A site that mixes acidic, basic and nonpolar side chains poses an awkward chemical problem: a binder has to cover the hydrocarbon while giving each charge it buries something in place of water. Our site lies on cytidine deaminase from Thermoprotei, and our binder is an antibody Fv. All structures and binding changes here come from computation, not laboratory measurement.

Target sequence: MDELIEKAIKLAKDYLKNSYSPYSGVKVTSVAITSSGEMFTGVNVENSSYGLSMCAERVAIFKAVSEGHRDIKTVVIVSNRAGFTYPCGACLQVMSEFNVETVVVTSPNGEVRVHRLSELFPMPFKLK

Starting design: VH: QITLKESGPTLVKPTQTLTLTCTVSGFSLTKYAVHWIRQPPGKALEWLGVIYQADDKRYNAAFMSRLTITKDNSKNQVVLTMNNMDPVDTATYYCARQPSQESPLDYWGQGTLVTVSS VL: DIQMTQSPSSLSASVGDRVTITCKASQDVFFFVAWYQQKPGKAPKLLIYDAEKLQTGVPDRFSGSGYGTDFTFTISSLQPEDIATYFCQQNLTSPKTFGQGTKLEIK

A model of the two together, with the target as the first chain:
């Protein structure tokens, strides 16, 4: 009822319409949740030059960081794509940079999976 | 030195209203949620309710009809009000802090025993 | 509401023993489970959060594991000061229910 993950899933569903995905039709929204519960949305933004496309997860995290929030505990991912939509390797590396602990993936049929970041990305690149 | 301390009456008659105050120190009620939990003598912990940073509240349905939680951020106080007390409500009442979403209760008050008897 | 069922309800063990307590949730709670220690006459103290993470200042003989509905709390080598009642709690959704507790005694 008041659970932040459930609230974030509902918020992400509302933002699916804001996805810019004219090339694939795959809409993704992500919500970055800080340890204190602030939420920052991101949607995927495609580009005709594919290397310039940006994942929803990174948009959400970069928005949070741009607003001065570096303590990101949880990242939620919602998509219109069938099955569970998992973050790509680049998004996992960005999550590791900001010490994200929890990754929540959903399916269009309402199923939810909760993963530790270390389960999805056990050996992140680190300079130290 | 994060602390929580419960205060209020230790003896209440059946049908009376219980009011307990949790006074907090070392953190802001604008940044942390506070829960109320009770423990009847020799029994399990019972979760009563929570007041969140933005004053959202959640109550255990078993107590919802007679339970109110409020707070005053400037006074560092969280108040539990429970109407129509009964001898089965005899318990130690605790307040406790929740630091972040889906996190547990990292700091607890010492508790206050409330006895309900005629 | 999600029910948390602990097993056993009481346990007697010797200093140095490995102690295991289990907790079963009636619904999937992922890893949002905590373990508390409560000594007689005292408030509960948080030991383990997110099923397996050790709270700051807690000795590493305490550990936890589990995902979904089945959770385990372990003391690797029991010490005299570990006499207490231990509780699990699910933190996923309100009401944030507790297990009924496990009373641990030293033989």
């Amino acid at each position: 009822m008041d659970e932040l993950i459930e609230k974030a899933i509902k918020l992400a569903k509302d933002y699916l319409k804001n996805s810019y995905s004219p090339y694939s039709g795959v809409k993704v929204t992500s919500v970055a949740i800080t340890s204190s519960g602030e939420m920052f949305t991101g949607v995927n933004v495609e580009n005709s030059s594919y290397g310039l496309s940006m994942c929803a997860e990174r948009v959400a995290i970069f928005k949070a960081v741009s607003e001065g929030h570096r303590d990101i505990k949880t990242v939620v991912i919602v998509s219109n794509r069938a099955g569970f939509t998992y973050p790509c390797g680049a998004c996992l590396q960005v999550m590791s940079e900001f010490n994200v602990e929890t990754v929540v993936v959903t399916s269009p049929n309402g199923e939810v999976r909760v993963h530790r970041l270390s389960e999805l990305f056990p050996m992140p690149f680190k300079l130290k | 030195q994060i602390t929580l301390k419960e205060s209020g009456p230790t003896l209440v008659k059946p049908t009376q209203t219980l009011t307990l105050t949790c006074t907090v120190s070392g953190f802001s009620l604008t940044k942390y949620a506070v829960h109320w939990i009770r423990q009847p003598p020799g029994k399990a912990l019972e979760w009563l309710g929570v007041i969140y940073q933005a004053d959202d509240k959640r109550y255990n349905a078993a107590f919802m009809s007679r339970l109110t939680i409020t707070k005053d951020n400037s006074k560092n106080q969280v108040v539990l009000t429970m109407n129509n007390m009964d001898p089965v409500d005899t318990a130690t009442y605790y307040c406790a802090r929740q630091p972040s979403q889906e996190s547990p209760l990292d700091y607890w008050g010492q508790g206050t025993l409330v006895t309900v008897s005629s | 509401d999600i029910q948390m069922t602990q097993s056993p309800s009481s346990l007697s063990a010797s200093v140095g023993d490995r102690v295991t307590i289990t907790c079963k949730a009636s619904q999937d709670v992922f890893f949002f489970v905590a373990w508390y220690q409560q000594k007689p006459g005292k408030a509960p103290k948080l030991l383990i959060y997110d099923a397996e993470k050790l709270q700051t200042g807690v000795p590493d003989r305490f550990s936890g594991s589990g995902y979904g509905t089945d959770f385990t709390f372990t003391i690797s080598s029991l010490q005299p000061e570990d006499i207490a009642t231990y509780f699990c709690q699910q933190n996923l959704t309100s009401p944030k229910t507790f297990g009924q507790g496990t009373k641990l005694e030293i033989k």

HC and LC mark the binder's heavy and light chains, numbered sequentially rather than by an antibody scheme. Each step makes replacements in the working design, the best one so far.

## Step 1: HC S103E/LC A51R

With HC S103E/LC A51R, the predicted hold on the target loosens. The replacements add an acid to CDR-H3 and a base to CDR-L2. Neither this variant nor the start can be placed reliably on the target, so contacts offer no explanation. We keep the start.

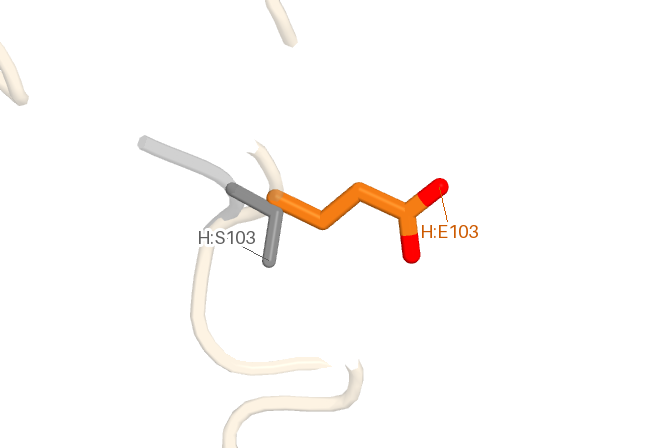
HC S103E, with the old binder laid onto the new pose; old side chains are gray, new ones orange and target residues blue, though none is near enough to draw here. Throughout, dashed lines are the polar contacts of just the one model drawn; the text follows the consensus of the predictions, so the two can differ.

## Step 2: HC Y52Q/LC L92N

Variant HC Y52Q/LC L92N has lower predicted affinity than the working design. Polar amides replace a ring in CDR-H2 and a leucine in CDR-L3. Lost nonpolar surface might matter, but the binding geometry remains uncertain. The start stays.

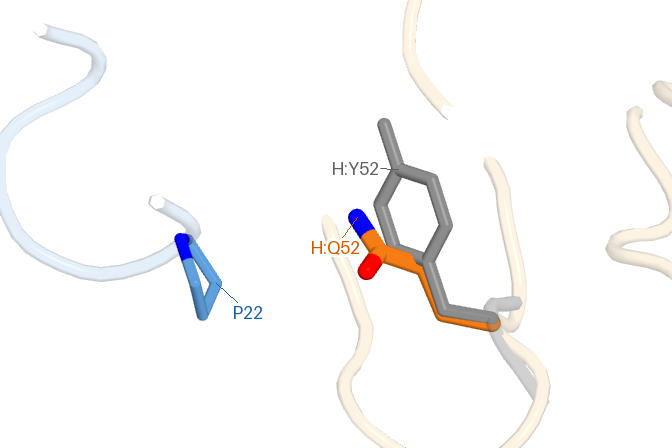
HC Y52Q near target P22, with the old binder laid onto the new pose.

## Step 3: LC D50E

LC D50E moves predicted binding upward and enters the working design. A credible pose now appears, in which this CDR-L2 residue hydrogen-bonds through its backbone to target R116. Its carboxylate, however, lies near the like charge of target E101. These contacts do not readily explain why an extra methylene helps.

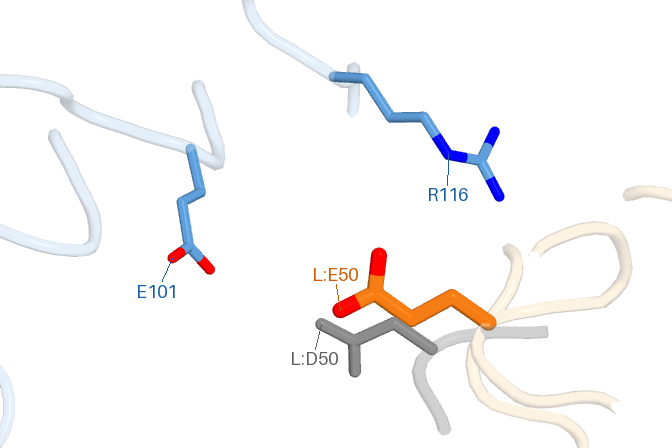
LC D50E with target E101 and R116.

## Step 4: LC E50P/T93L

Introduced together, LC E50P/T93L severely impair modelled binding and are dropped. Beforehand, LC E50 has its backbone bond to target R116, and LC T93 in CDR-L3 hydrogen-bonds to target E3. Afterward, the placement is unreliable. Proline constrains the backbone and leucine lacks a hydroxyl, so either could be responsible.

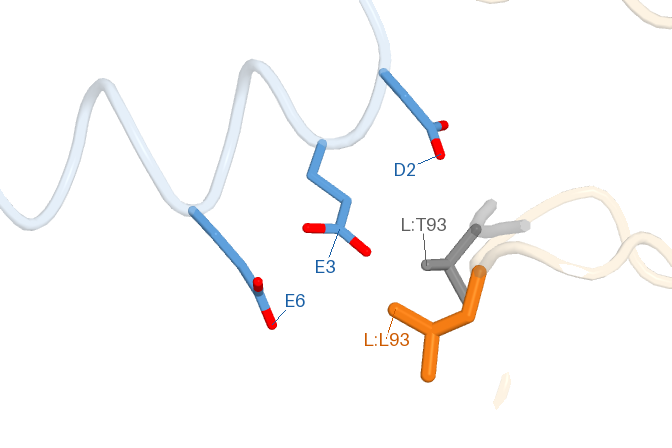
LC T93L laid onto the earlier pose, with target D2, E3 and E6.

## Step 5: HC S100R/Q101I

With HC S100R/Q101I in CDR-H3, the computed hold tightens, and we carry both forward. HC S100 offers a hydrogen bond to target K73. The longer arginine lies against that lysine, hydrogen-bonds to target S35 and forms salt bridges with target D71 and E101.

At HC 101, isoleucine gives up glutamine's bond to the target T34 backbone. It retains the contacts with target L4, S35 and K73, adds packing against I33 and S36, and bonds backbone to backbone with S35. Charge pairing and broader packing both plausibly help, but this step cannot separate them.

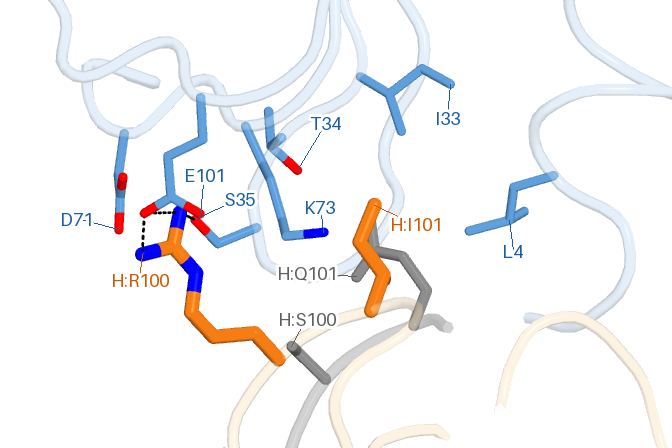
HC S100R/Q101I with target L4, I33, T34, S35, D71, K73 and E101.

## Step 6: HC R58Y/LC F30L

Variant HC R58Y/LC F30L has far lower expected affinity and is set aside. In the working design, HC R58 in CDR-H2 forms a salt bridge with target D2, despite nearby K7, while LC F30 in CDR-L1 rests on target V112 and V114. The variant has no dependable pose. Losing the charge, the CDR-L1 ring or both may account for this.

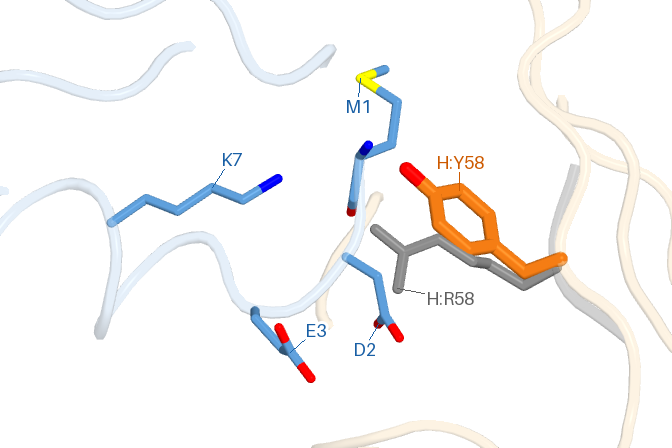
HC R58Y laid onto the earlier pose, with target M1, D2, E3 and K7.

## Step 7: HC R100H

HC R100H sends predicted binding sharply downward, so arginine stays. Histidine touches only target S35, losing the salt bridges to D71 and E101 and the packing against K73. Contacts from other binder residues to target M1, D2 and S36 also disappear. Histidine is shorter and mostly neutral, so this lone replacement suggests that reach and positive charge matter here.

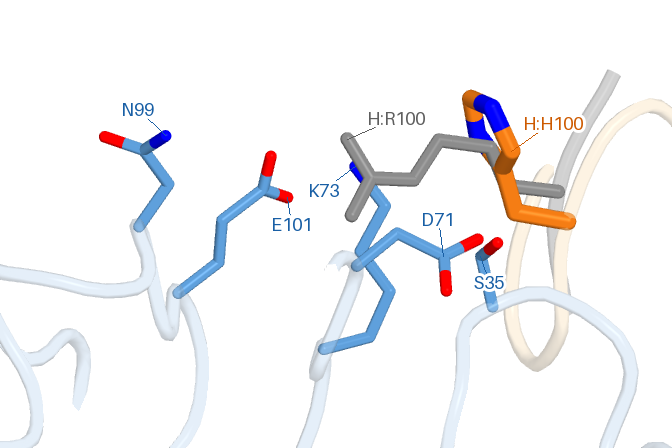
HC R100H with target S35, D71, K73, N99 and E101.

## Step 8: HC E102K

Introduced into CDR-H3, HC E102K greatly impairs predicted binding and is not kept. The glutamate only grazes target L4, I5 and K73, yet with lysine the complex becomes uncertain. Repulsion from target K73 is a reasonable inference, since charges act even without close packing.

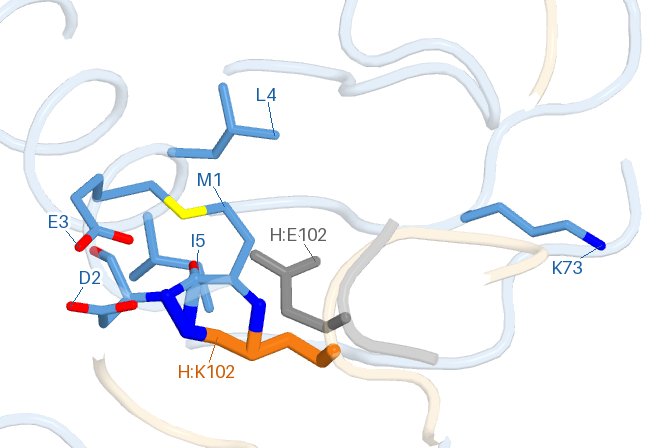
HC E102K with target M1, D2, E3, L4, I5 and K73.

## Step 9: HC E102V

With HC E102V, the modelled hold loosens, though less than with lysine. Valine turns glutamate's glancing contacts into packing against target D2 and I5. Meanwhile, CDR-H2 loses contacts with target M1 and D2 and gains others with E3. The order of acid, then neutral, then base fits an electrostatic preference near target K73. Glutamate remains.

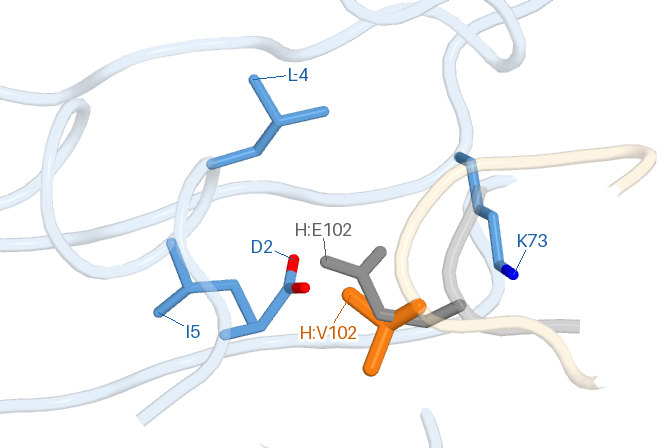
HC E102V with target D2, L4, I5 and K73.

## Step 10: LC S94A

Variant LC S94A has about the same predicted affinity as the working design, which keeps its serine. This CDR-L3 residue loses its side-chain hydrogen bond to target D2 but retains its backbone bond. Elsewhere, the backbone bond from HC I101 to target K73 disappears. The hydroxyl seems dispensable, perhaps because target D2 has other partners.

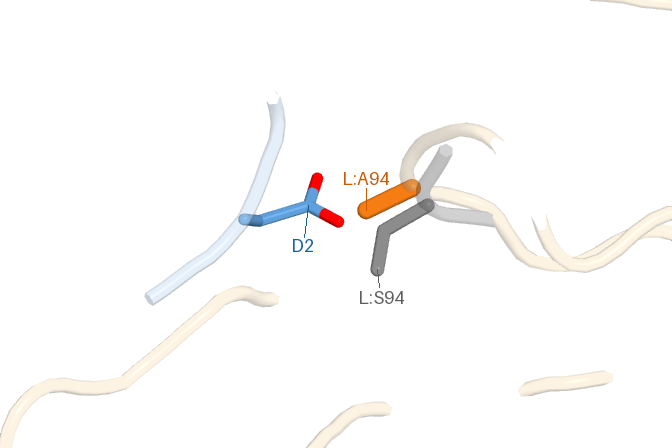
LC S94A with target D2.

## Step 11: HC A54N

HC A54N shifts computed binding upward and is retained. Alanine at this CDR-H2 position makes no consistent contact, whereas asparagine reaches target M1. HC Q53 also gains a hydrogen bond to the target S36 backbone, and HC E102 gains one to target T74, although HC I101 loses its backbone bond to target K73. The benefit may therefore be partly indirect.

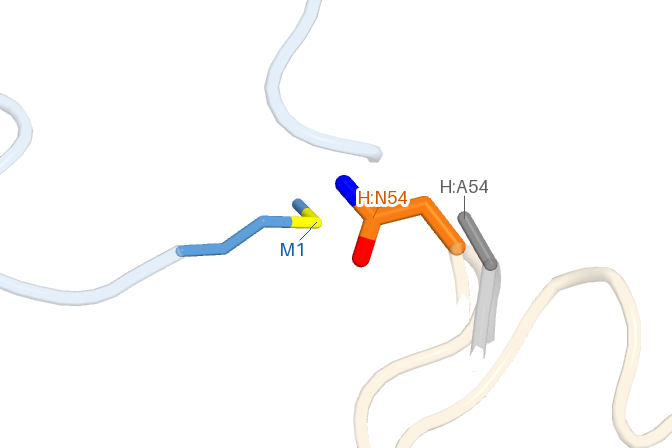
HC A54N with target M1.

## Step 12: HC Q53L/LC E50D

Introduced together, HC Q53L/LC E50D improve predicted binding, and both are kept. In CDR-H2, leucine trades glutamine's contact with target M1 and bond to the S36 backbone for packing against S36. At LC 50, aspartate gives up a salt bridge that glutamate by now makes with target K73, but keeps the backbone bond to target R116 and stays near E101.

Notice that this reverses step 3. Leucine may outweigh a cost at LC 50, or the longer acid may no longer help in this setting.

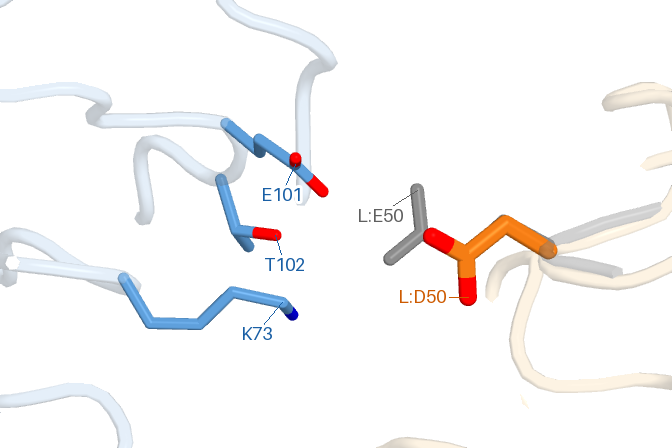
LC E50D with target K73, E101 and T102.

## Step 13: LC L92W/K96H

With LC L92W/K96H in CDR-L3, the expected hold loosens greatly, and neither is kept. LC L92 only brushes target E3, while LC K96 forms a salt bridge with target D2. The variant cannot be positioned with confidence. Histidine probably sacrifices the bridge, and tryptophan may crowd the interface, but their effects are entangled.

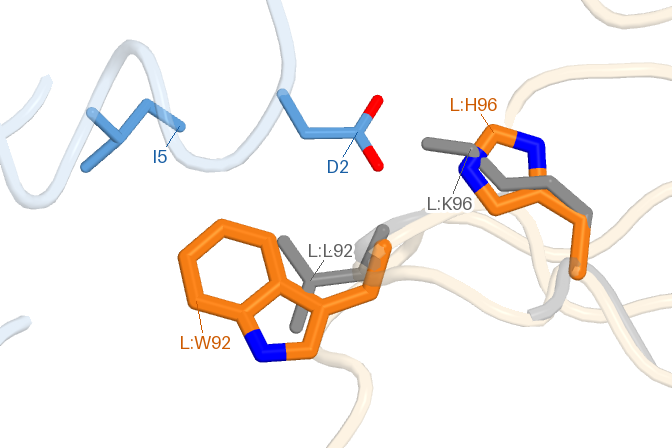
LC L92W/K96H laid onto the earlier pose, with target D2 and I5.

## Step 14: HC Y52H/LC S94R

Variant HC Y52H/LC S94R has far lower predicted affinity, so the working design stands. HC Y52 lies against target M1 and D2, and both it and LC S94 hydrogen-bond to that aspartate. No trustworthy pose survives the replacements. Arginine near an acid looks attractive, but it may not fit where serine and alanine do. Equally, histidine may fail to replace tyrosine's contacts.

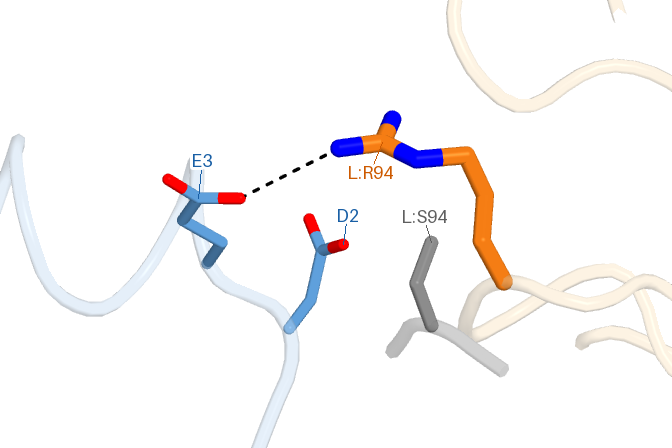
LC S94R with target D2 and E3.

## What the target asks of a binder

The best design overall comes from step 12 and is predicted to bind far better than the start. It carries HC Q53L/A54N/S100R/Q101I, with the LC back at its starting sequence.

Final design: VH: QITLKESGPTLVKPTQTLTLTCTVSGFSLTKYAVHWIRQPPGKALEWLGVIYLNDDKRYNAAFMSRLTITKDNSKNQVVLTMNNMDPVDTATYYCARQPRIESPLDYWGQGTLVTVSS VL: DIQMTQSPSSLSASVGDRVTITCKASQDVFFFVAWYQQKPGKAPKLLIYDAEKLQTGVPDRFSGSGYGTDFTFTISSLQPEDIATYFCQQNLTSPKTFGQGTKLEIK

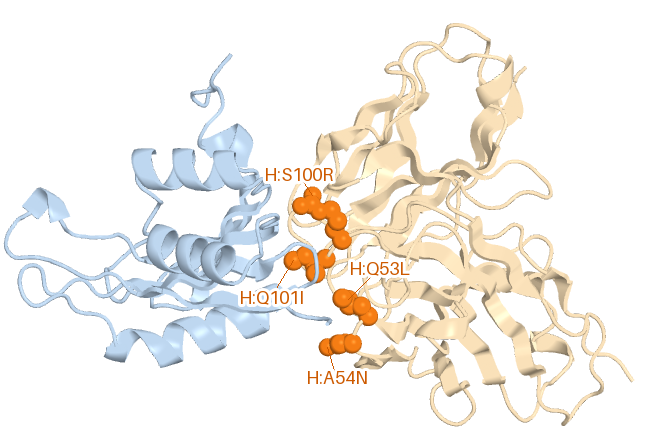
The final complex, with the target pale blue, the binder pale orange and side chains that differ from the start as orange spheres.

The predictions favor a CDR-H3 that matches charges on either side of a nonpolar residue. HC R100 supplies a long cation for target D71 and E101, and HC E102 an acid for target K73. Between them, HC I101 packs against target L4, I33, S35 and S36.

Around the target's N-terminus, they favor HC R58 and LC K96 as cations for target D2, with hydrogen bonds from HC Y52 and the LC S94 backbone. HC N54 and D56 meet target M1, LC T93 bonds to target E3, and nearby HC L53 covers target S36. The rings of LC F30, F31 and F32 gather around target V114, while LC E52 pairs with target R116. Most of these roles rest on modelled contacts or paired replacements, so they are less certain than the preferences at HC 54, 100 and 102.

The predictions argue against histidine at HC 100, against removing or reversing the charge at HC 102 and, more tentatively, against disturbing the tyrosine and cations around target D2.